Engineer: How does the starting minibinder sit on its target, an Activator of Hsp90 ATPase 1 family protein from Actinomycetes?

Target, possibly a single domain: MGRTRDAGYQIGVSTTLDAPPEAVLGVLAGARGQECWLGEGARVDLEVGAVFSAADGSTGEVRGLGRGERIRVRRRRPDGRTTTQQVAVARRGARTVMVLHEEGLESPRERERRRAHWRGVAHRLVGLVEEAARTAAGAGG

Starting design: SKEYRELYKKIFRMVKNGELSPEEVRSDPEMMRALVSYYIENGMDGDPEVALYMFVINVKYDD

Co-folded model of the target and the binder:
């Protein structure tokens, strides 16, 4: 059984937010969100094939978009190795599950480092979503 | 296991074709064990919630 995902280790983290899916994805797609999960200095128009680079010297390419549900990128590290990263949202009642996922990792040790990384990214993104919700309601004003 | 790999492939096909819903998968312990087992074999840590949501996304955007 080959699912073409067998090239390495993978890690996912999820968190549930009190916001609709379109608001969460809007943050993920926006400039501040992109810097959170794609890296400092990264900015890309979300079109399949669009390329970007980040301050750490990595590059990436948008490989897939869901209609309002996900963004998938292929990343190339400065050392030439590649991973695939994906952010996605799913409705769960009145709330939204945000999933952050990376595949193509080399080892269980790297998987654990990336778990910690993605948990940190998730915390920052939750903060941005909450900030956006406050601004939309006028509470920030 | 070989049995769980076969079940995973069947679940994937059935959900992709609309013959089985993600909610039905979530509610079936044996199907969930097959999903988790598949992801563990592919280097993931086996968290069932992540396995389910990654499965749903992968089926929906399988190309």
């Amino acid at each position: 059984m080959g699912r073409t995902r067998d090239a390495g280790y993978q890690i996912g983290v999820s968190t549930t937010l009190d916001a609709p899916p379109e608001a969460v994805l809007g943050v993920l797609a926006g400039a501040r969100g992109q810097e959170c999960w794609l890296g400092e200095g990264a900015r890309v128009d979300l079109e399949v094939g669009a390329v970007f680079s980040a301050a750490d010297g990595s590059t990436g390419e948008v490989r897939g978009l869901g209609r309002g549900e996900r963004i998938r990128v292929r990343r190339r590290r400065p050392d030439g190795r590649t991973t695939t990263q994906q952010v996605a949202v799913a409705r769960r009642g009145a709330r939204t599950v945000m999933v952050l996922h990376e595949e193509g990792l080399e080892s269980p040790r790297e998987r654990e480092r990336r778990r910690a990384h993605w948990r940190g990214v998730a915390h920052r993104l939750v903060g941005l979503v909450e900030e956006a919700a406050r601004t939309a309601a006028g509470a920030g004003g | 296991s070989k049995e769980y790999r076969e079940l995973y492939k069947k679940i994937f096909r059935m959900v992709k074709n609309g013959e089985l819903s993600p909610e039905e998968v979530r509610s079936d312990p044996e199907m969930m064990r097959a999903l988790v087992s598949y992801y563990i074999e592919n280097g993931m840590d086996g968290d069932p919630e992540v396995a389910l949501y990654m499965f749903v996304i992968n089926v929906k955007y399988d190309d």

Analyst: Binder helix 4 lies across the target's strands. Its Val50 rests on Gly12 and Val13, Tyr53 on Ala90, Val97 and Val99, Met54 on Val99 and His101, and Ile57 on Ala88. Binder Asn42 and Gly43 hydrogen-bond through their backbones to target Gln10. Binder Asp45, Glu49 and Lys60 form salt bridges with target Arg115, Arg92 and Glu69, respectively. All structures and outcomes here are model predictions, untested by experiment.

Engineer: With that as the parent, what do D45E and K60L do?

Analyst: The design is predicted to bind more weakly. Glutamate lengthens the acid paired with target Arg115, while leucine removes the charge paired with target Glu69. Either could hurt, but there is no reliable pose to show the new contacts.

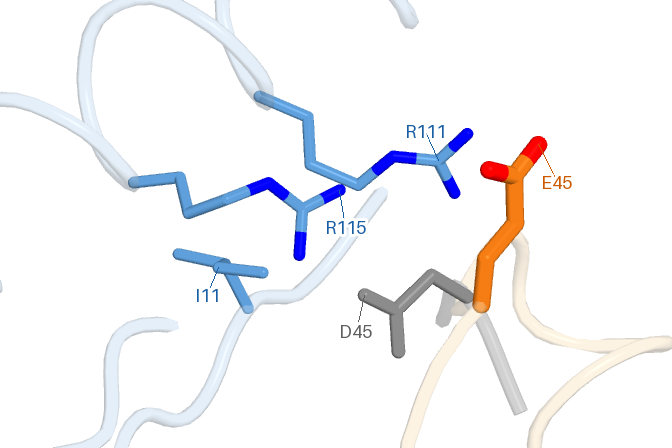
D45E overlaid on the parent's pose, with the old side chain gray, the new one orange, and target Ile11, Arg111 and Arg115 blue. Each close-up shows one of several predicted models, with close polar atoms joined by dashes; a bond that most other predictions lack is treated as absent in the text.

Engineer: What about K9Y in helix 1 and S27K in helix 2?

Analyst: Predicted binding is about the same, so the parent stays. Neither original residue steadily touches the target, nor does Lys27, but Tyr9 reaches target Gly2. The binder shifts, with gains and losses that may cancel: its Asp63 pairs with target Arg70, while its Gly43 loses the backbone bond to target Gln10.

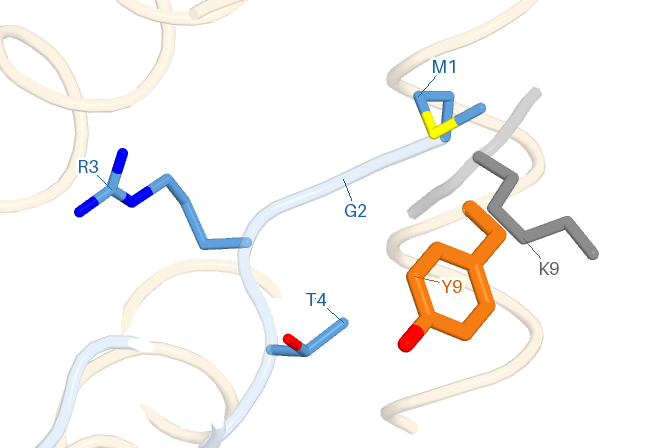
K9Y with target Met1, Gly2, Arg3 and Thr4.

Engineer: And Y8W with E49L?

Analyst: This pair is predicted to bind much more weakly. Binder Tyr8, in helix 1, has no steady target contact, whereas Glu49 makes a salt bridge with target Arg92 that leucine cannot. That loss is a plausible cause, though the new pose is uncertain and tryptophan may contribute.

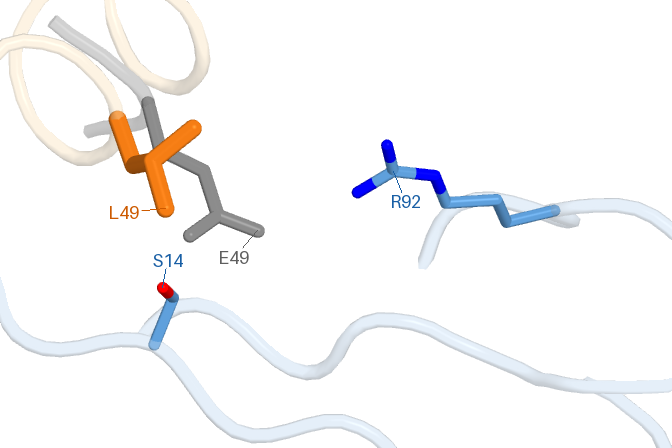
E49L on the parent's pose, with target Ser14 and Arg92.

Engineer: How do Y38H and D45N fare?

Analyst: Weaker binding is predicted, with no dependable placement. Binder Tyr38, in helix 3, lacks a steady contact in the parent. Asparagine keeps roughly the shape of Asp45 but drops its charge, so the salt bridge to target Arg115 may be missed.

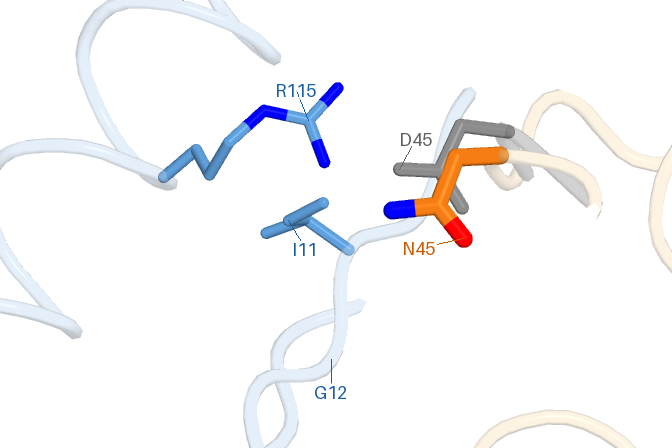
D45N on the parent's pose, with target Ile11, Gly12 and Arg115.

Engineer: What happens with N42R and V50L?

Analyst: The design is expected to bind more weakly. Binder Asn42 holds target Gln10 through its backbone, which arginine could also do, and leucine puts a larger side chain where Val50 meets target Gly12 and Val13. Without a trustworthy pose, the cause stays open.

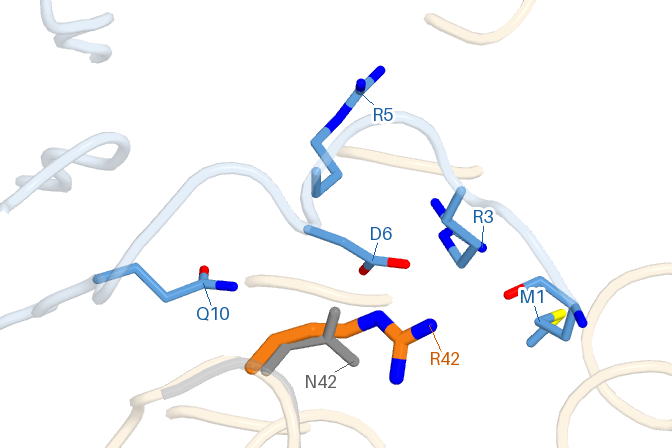
N42R on the parent's pose, with target Arg3, Arg5, Asp6 and Gln10.

Engineer: And F12K with Y61E?

Analyst: Predicted binding weakens, and the pose is unresolved. Binder Phe12, in helix 1, has no steady target contact, but Tyr61, just past helix 4, lies against target Gly66 and Arg70 and hydrogen-bonds to Glu69. Replacing that ring with an acid may cost packing and repel target Glu69.

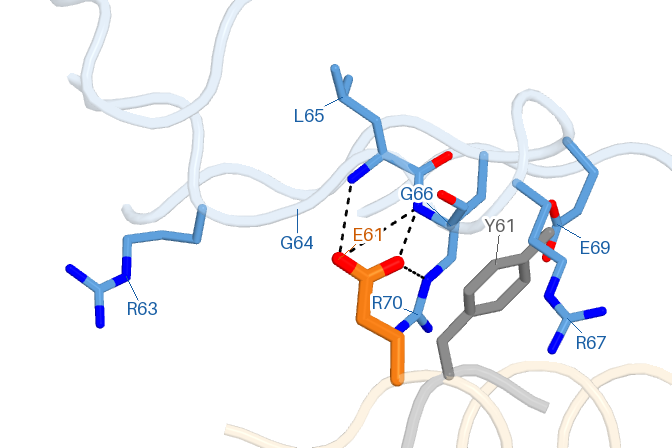
Y61E with target Gly66, Glu69 and Arg70.

Engineer: What do R5M and Y8F do in helix 1?

Analyst: They leave predicted binding essentially unchanged and are not kept. Binder position 5 makes no steady contact either way, and Phe8 only grazes target Met1. Elsewhere, binder Asp63 gains a salt bridge to target Arg70, while binder Val50 slips off target Val13.

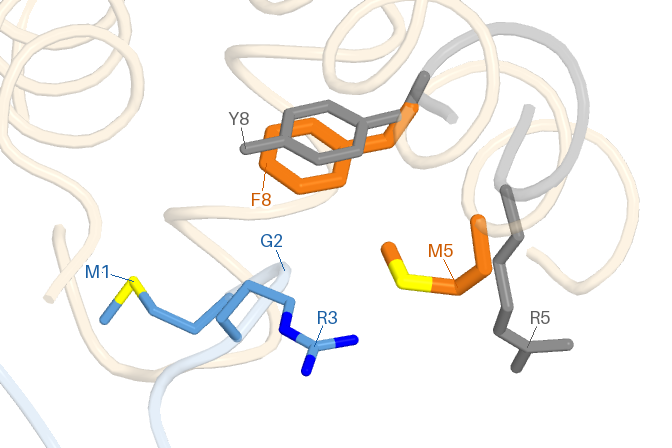
Y8F and R5M with target Met1, Gly2 and Arg3.

Engineer: How about K9L and M44I?

Analyst: That design is predicted to bind more weakly. Binder Lys9 has no steady contact to lose, while Met44, in the loop before helix 4, leans on target Gln10. Isoleucine branches close to the backbone and may fit this loop poorly, but no clear pose confirms it.

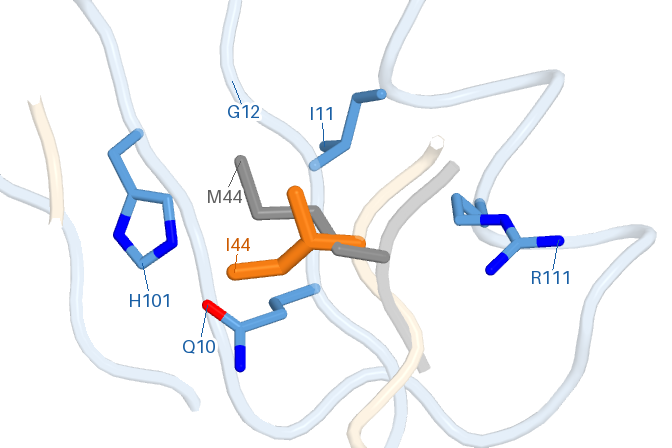
M44I on the parent's pose, with target Gln10, His101 and Arg111.

Engineer: And M44G with V50I?

Analyst: The design is predicted to bind much more tightly and becomes the parent. Binder position 44 trades packing on target Gln10 for a backbone hydrogen bond to target Arg111, and binder Tyr39 now covers Gln10. Ile50 keeps valine's contacts with target Gly12 and Val13. Glycine may let the loop settle closer, though this pair alone cannot assign credit.

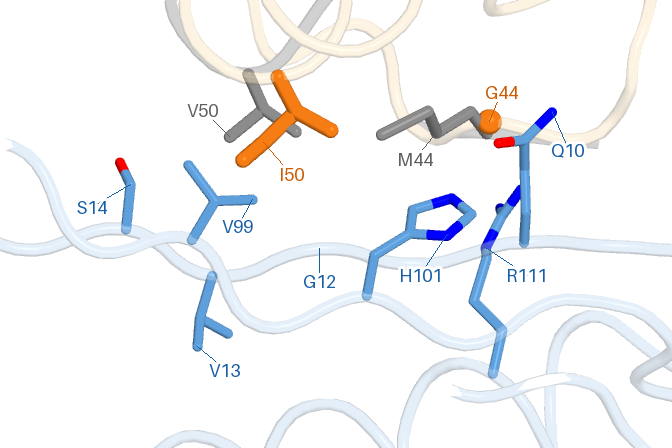
V50I and M44G with target Gln10, Gly12, Val13 and Arg111.

Engineer: What follows from G44D and Y53W?

Analyst: Far weaker binding is predicted, with no credible pose. Aspartate restricts the backbone where binder Gly44 bonds to target Arg111. Tryptophan enlarges Tyr53, which in this parent lies on target Ala88, Ala90 and Val99. Loop strain or crowding could be responsible.

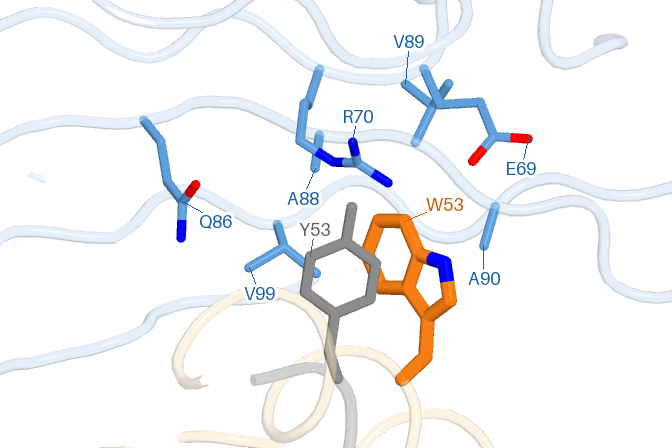
Y53W with target Ala88, Ala90 and Val99.

Engineer: What about N42R and I50L?

Analyst: Predicted binding holds about level, and the parent stays. Binder Arg42 keeps the backbone bond to target Gln10, while Leu50 touches target Gly12 but no longer Val13. This design differs from the earlier N42R and V50L design only in having glycine instead of methionine at 44, yet fares much better, which points to Gly44.

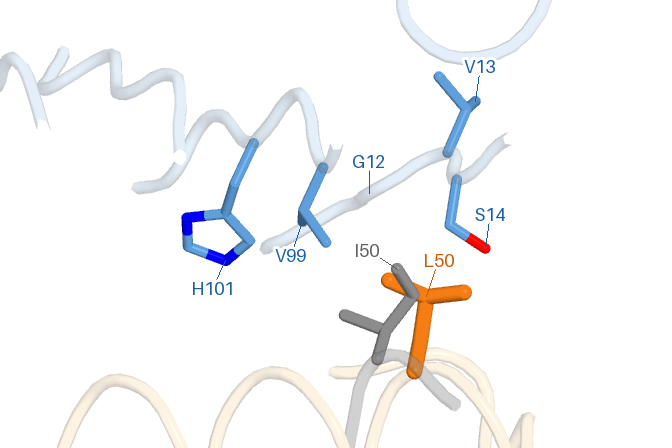
I50L with target Gly12, Val13 and Ser14.

Engineer: And R26Q with I50E?

Analyst: It is predicted to bind much more weakly. In binder helix 2, Gln26 replaces a like-charge approach to target Arg92 with a hydrogen bond. Glu50 keeps the packing on target Gly12 and Val13 and adds hydrogen bonding to Ser14, as the pose shifts. These favorable-looking contacts don't explain the result, but stripping water from a charge at 50 may outweigh them.

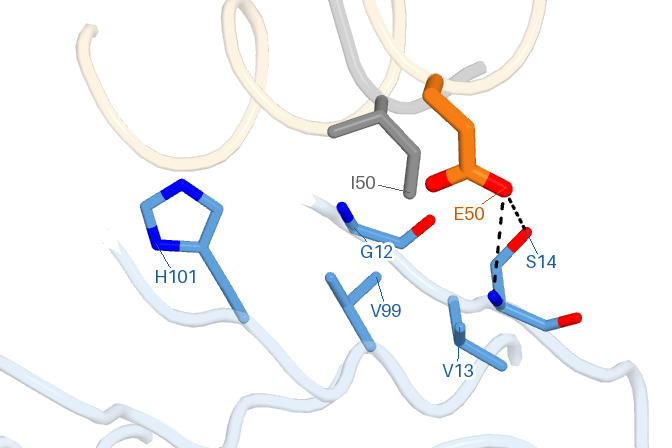
I50E with target Gly12, Val13 and Ser14.

Engineer: How do D45Q and M54I compare with the parent?

Analyst: Binding is predicted to be weaker. Binder Gln45 touches target Arg111 and hydrogen-bonds to Glu112 and Arg115, but loses aspartate's salt bridge. Ile54 meets target His101 as methionine does, so the lost charge is the likelier cause.

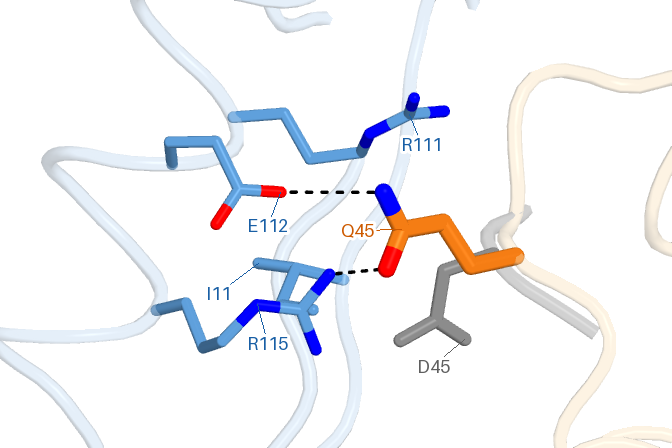
D45Q with target Arg111, Glu112 and Arg115.

Engineer: What about G43H and G44Y?

Analyst: The design is expected to bind far more weakly. Both binder glycines bond through their backbones to target Arg111, and Gly43 also to target Gln10. Neither replacement holds a steady contact, and the binder shifts, its Tyr39 and Asn42 releasing Gln10 too. Bulky rings probably disrupt the loop's fit.

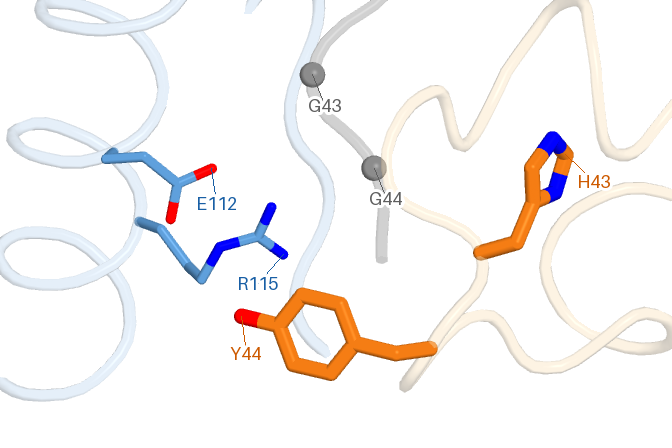
G44Y and G43H, with the parent overlaid on the new pose, and target Glu112 and Arg115.

Engineer: And Y39N with M54S?

Analyst: Predicted binding scarcely moves, so neither is kept. Binder Tyr39 and Met54 rest on target Gln10 and His101, respectively, and their smaller replacements only brush those partners. That packing appears dispensable here.

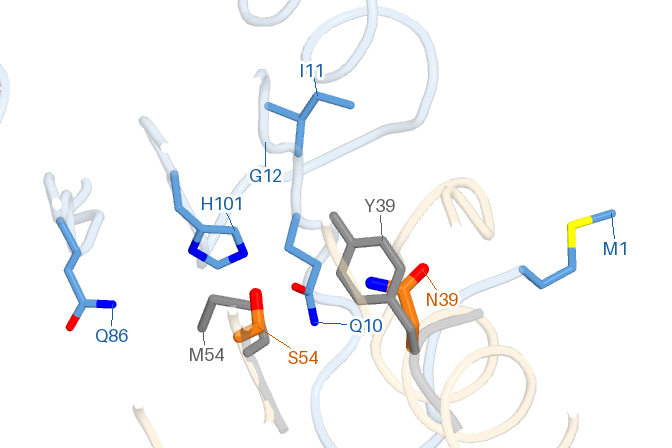
Y39N and M54S with target Gln10 and His101.

Engineer: What do L52Y and Y53E do?

Analyst: This design is predicted to bind more tightly and becomes the parent. Binder Glu53 gives up tyrosine's packing on target Ala88 and Ala90, but forms a salt bridge with Arg92 while lying against Val97 and Val99. Tyr52 just brushes target Arg92, where Leu52 has no steady contact. Binder Glu49 and Ile50 also reach target Ser14. The charge pair is a plausible driver, though neither change is isolated.

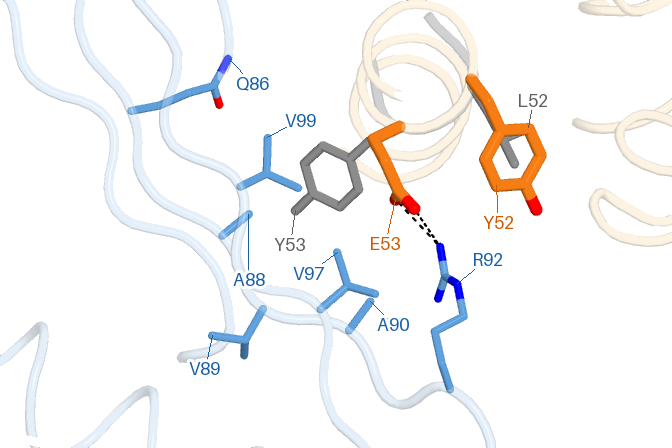
Y53E and L52Y with target Arg92, Val97 and Val99.

Engineer: How about G44M and I50L?

Analyst: Much weaker binding is predicted. Binder Met44 exchanges the backbone bond to target Arg111 for packing on Gln10 and Ile11, and binder Asn42 and Gly43 lose their bonds to Gln10. Leu50 retains target Gly12 but loses Val13 and Ser14. Since an earlier Gly44 design tolerates leucine, methionine is the stronger suspect.

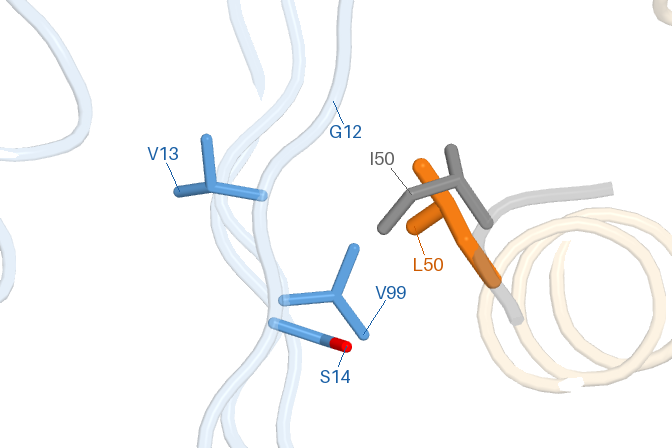
I50L with target Gly12, Val13, Ser14 and Val99.

Engineer: And Y4L with N42R?

Analyst: The design is predicted to bind about as tightly as the parent, which stays. Binder position 4, in helix 1, has no steady contact before or after. Arg42 loses asparagine's packing on target Thr4 but preserves the backbone bond to Gln10, suggesting this side chain matters little.

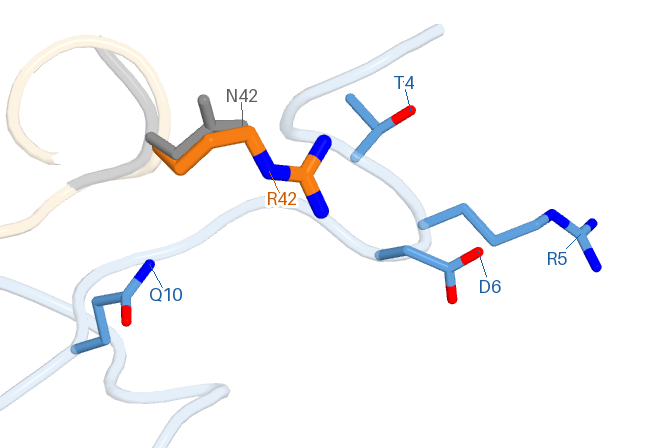
N42R with target Thr4, Arg5, Asp6 and Gln10.

Engineer: Which design comes out best overall?

Analyst: The one carrying M44G, V50I, L52Y and Y53E. It is predicted to bind much more tightly than the start, with a confidently modelled interface.

Final design: SKEYRELYKKIFRMVKNGELSPEEVRSDPEMMRALVSYYIENGGDGDPEIAYEMFVINVKYDD

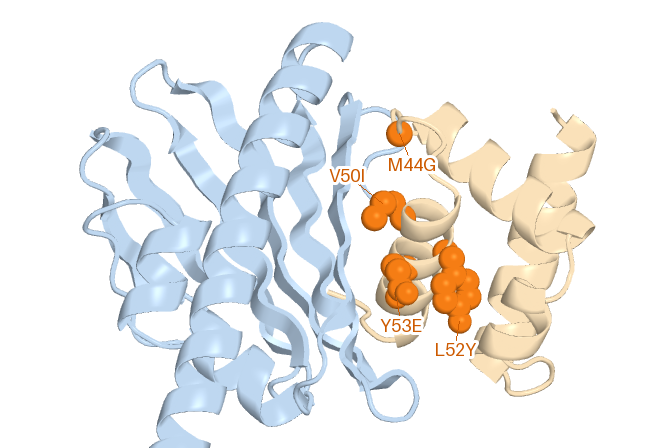
The final complex, with the target pale blue, the binder pale orange, and side chains that differ from the start as orange spheres.

Engineer: What does this target want from a binder?

Analyst: The predictions favor a loop that offers its backbone to target Gln10 and Arg111, with glycine at binder positions 43 and 44. Gly44 has the clearest support, while other preferences are inferred from paired changes. Aspartate is favored at 45, opposite target Arg115: designs with glutamate, asparagine or glutamine there are all predicted to bind more weakly, so both charge and length may matter.

Along helix 4, they favor a nonpolar side chain such as isoleucine at 50, over target Gly12 to Ser14, and glutamate at 53, accompanied by Tyr52, facing target Arg92. Binder Glu49, bonded to target Ser14, and Tyr61, against target Gly66 and Arg70, look worth keeping. Binder Ile57 covers target Ala88 and Val99, Lys60 pairs with target Glu69, and Asp63 with target Arg70 and Arg72, though their individual contributions are unknown.

Binder positions 39, 42 and 54 appear tolerant once Gly44 is present. The predictions argue against larger residues at 43 and 44, a charge at 50 and possibly tryptophan at 53, and against assuming that extra hydrogen bonds make up for a lost salt bridge.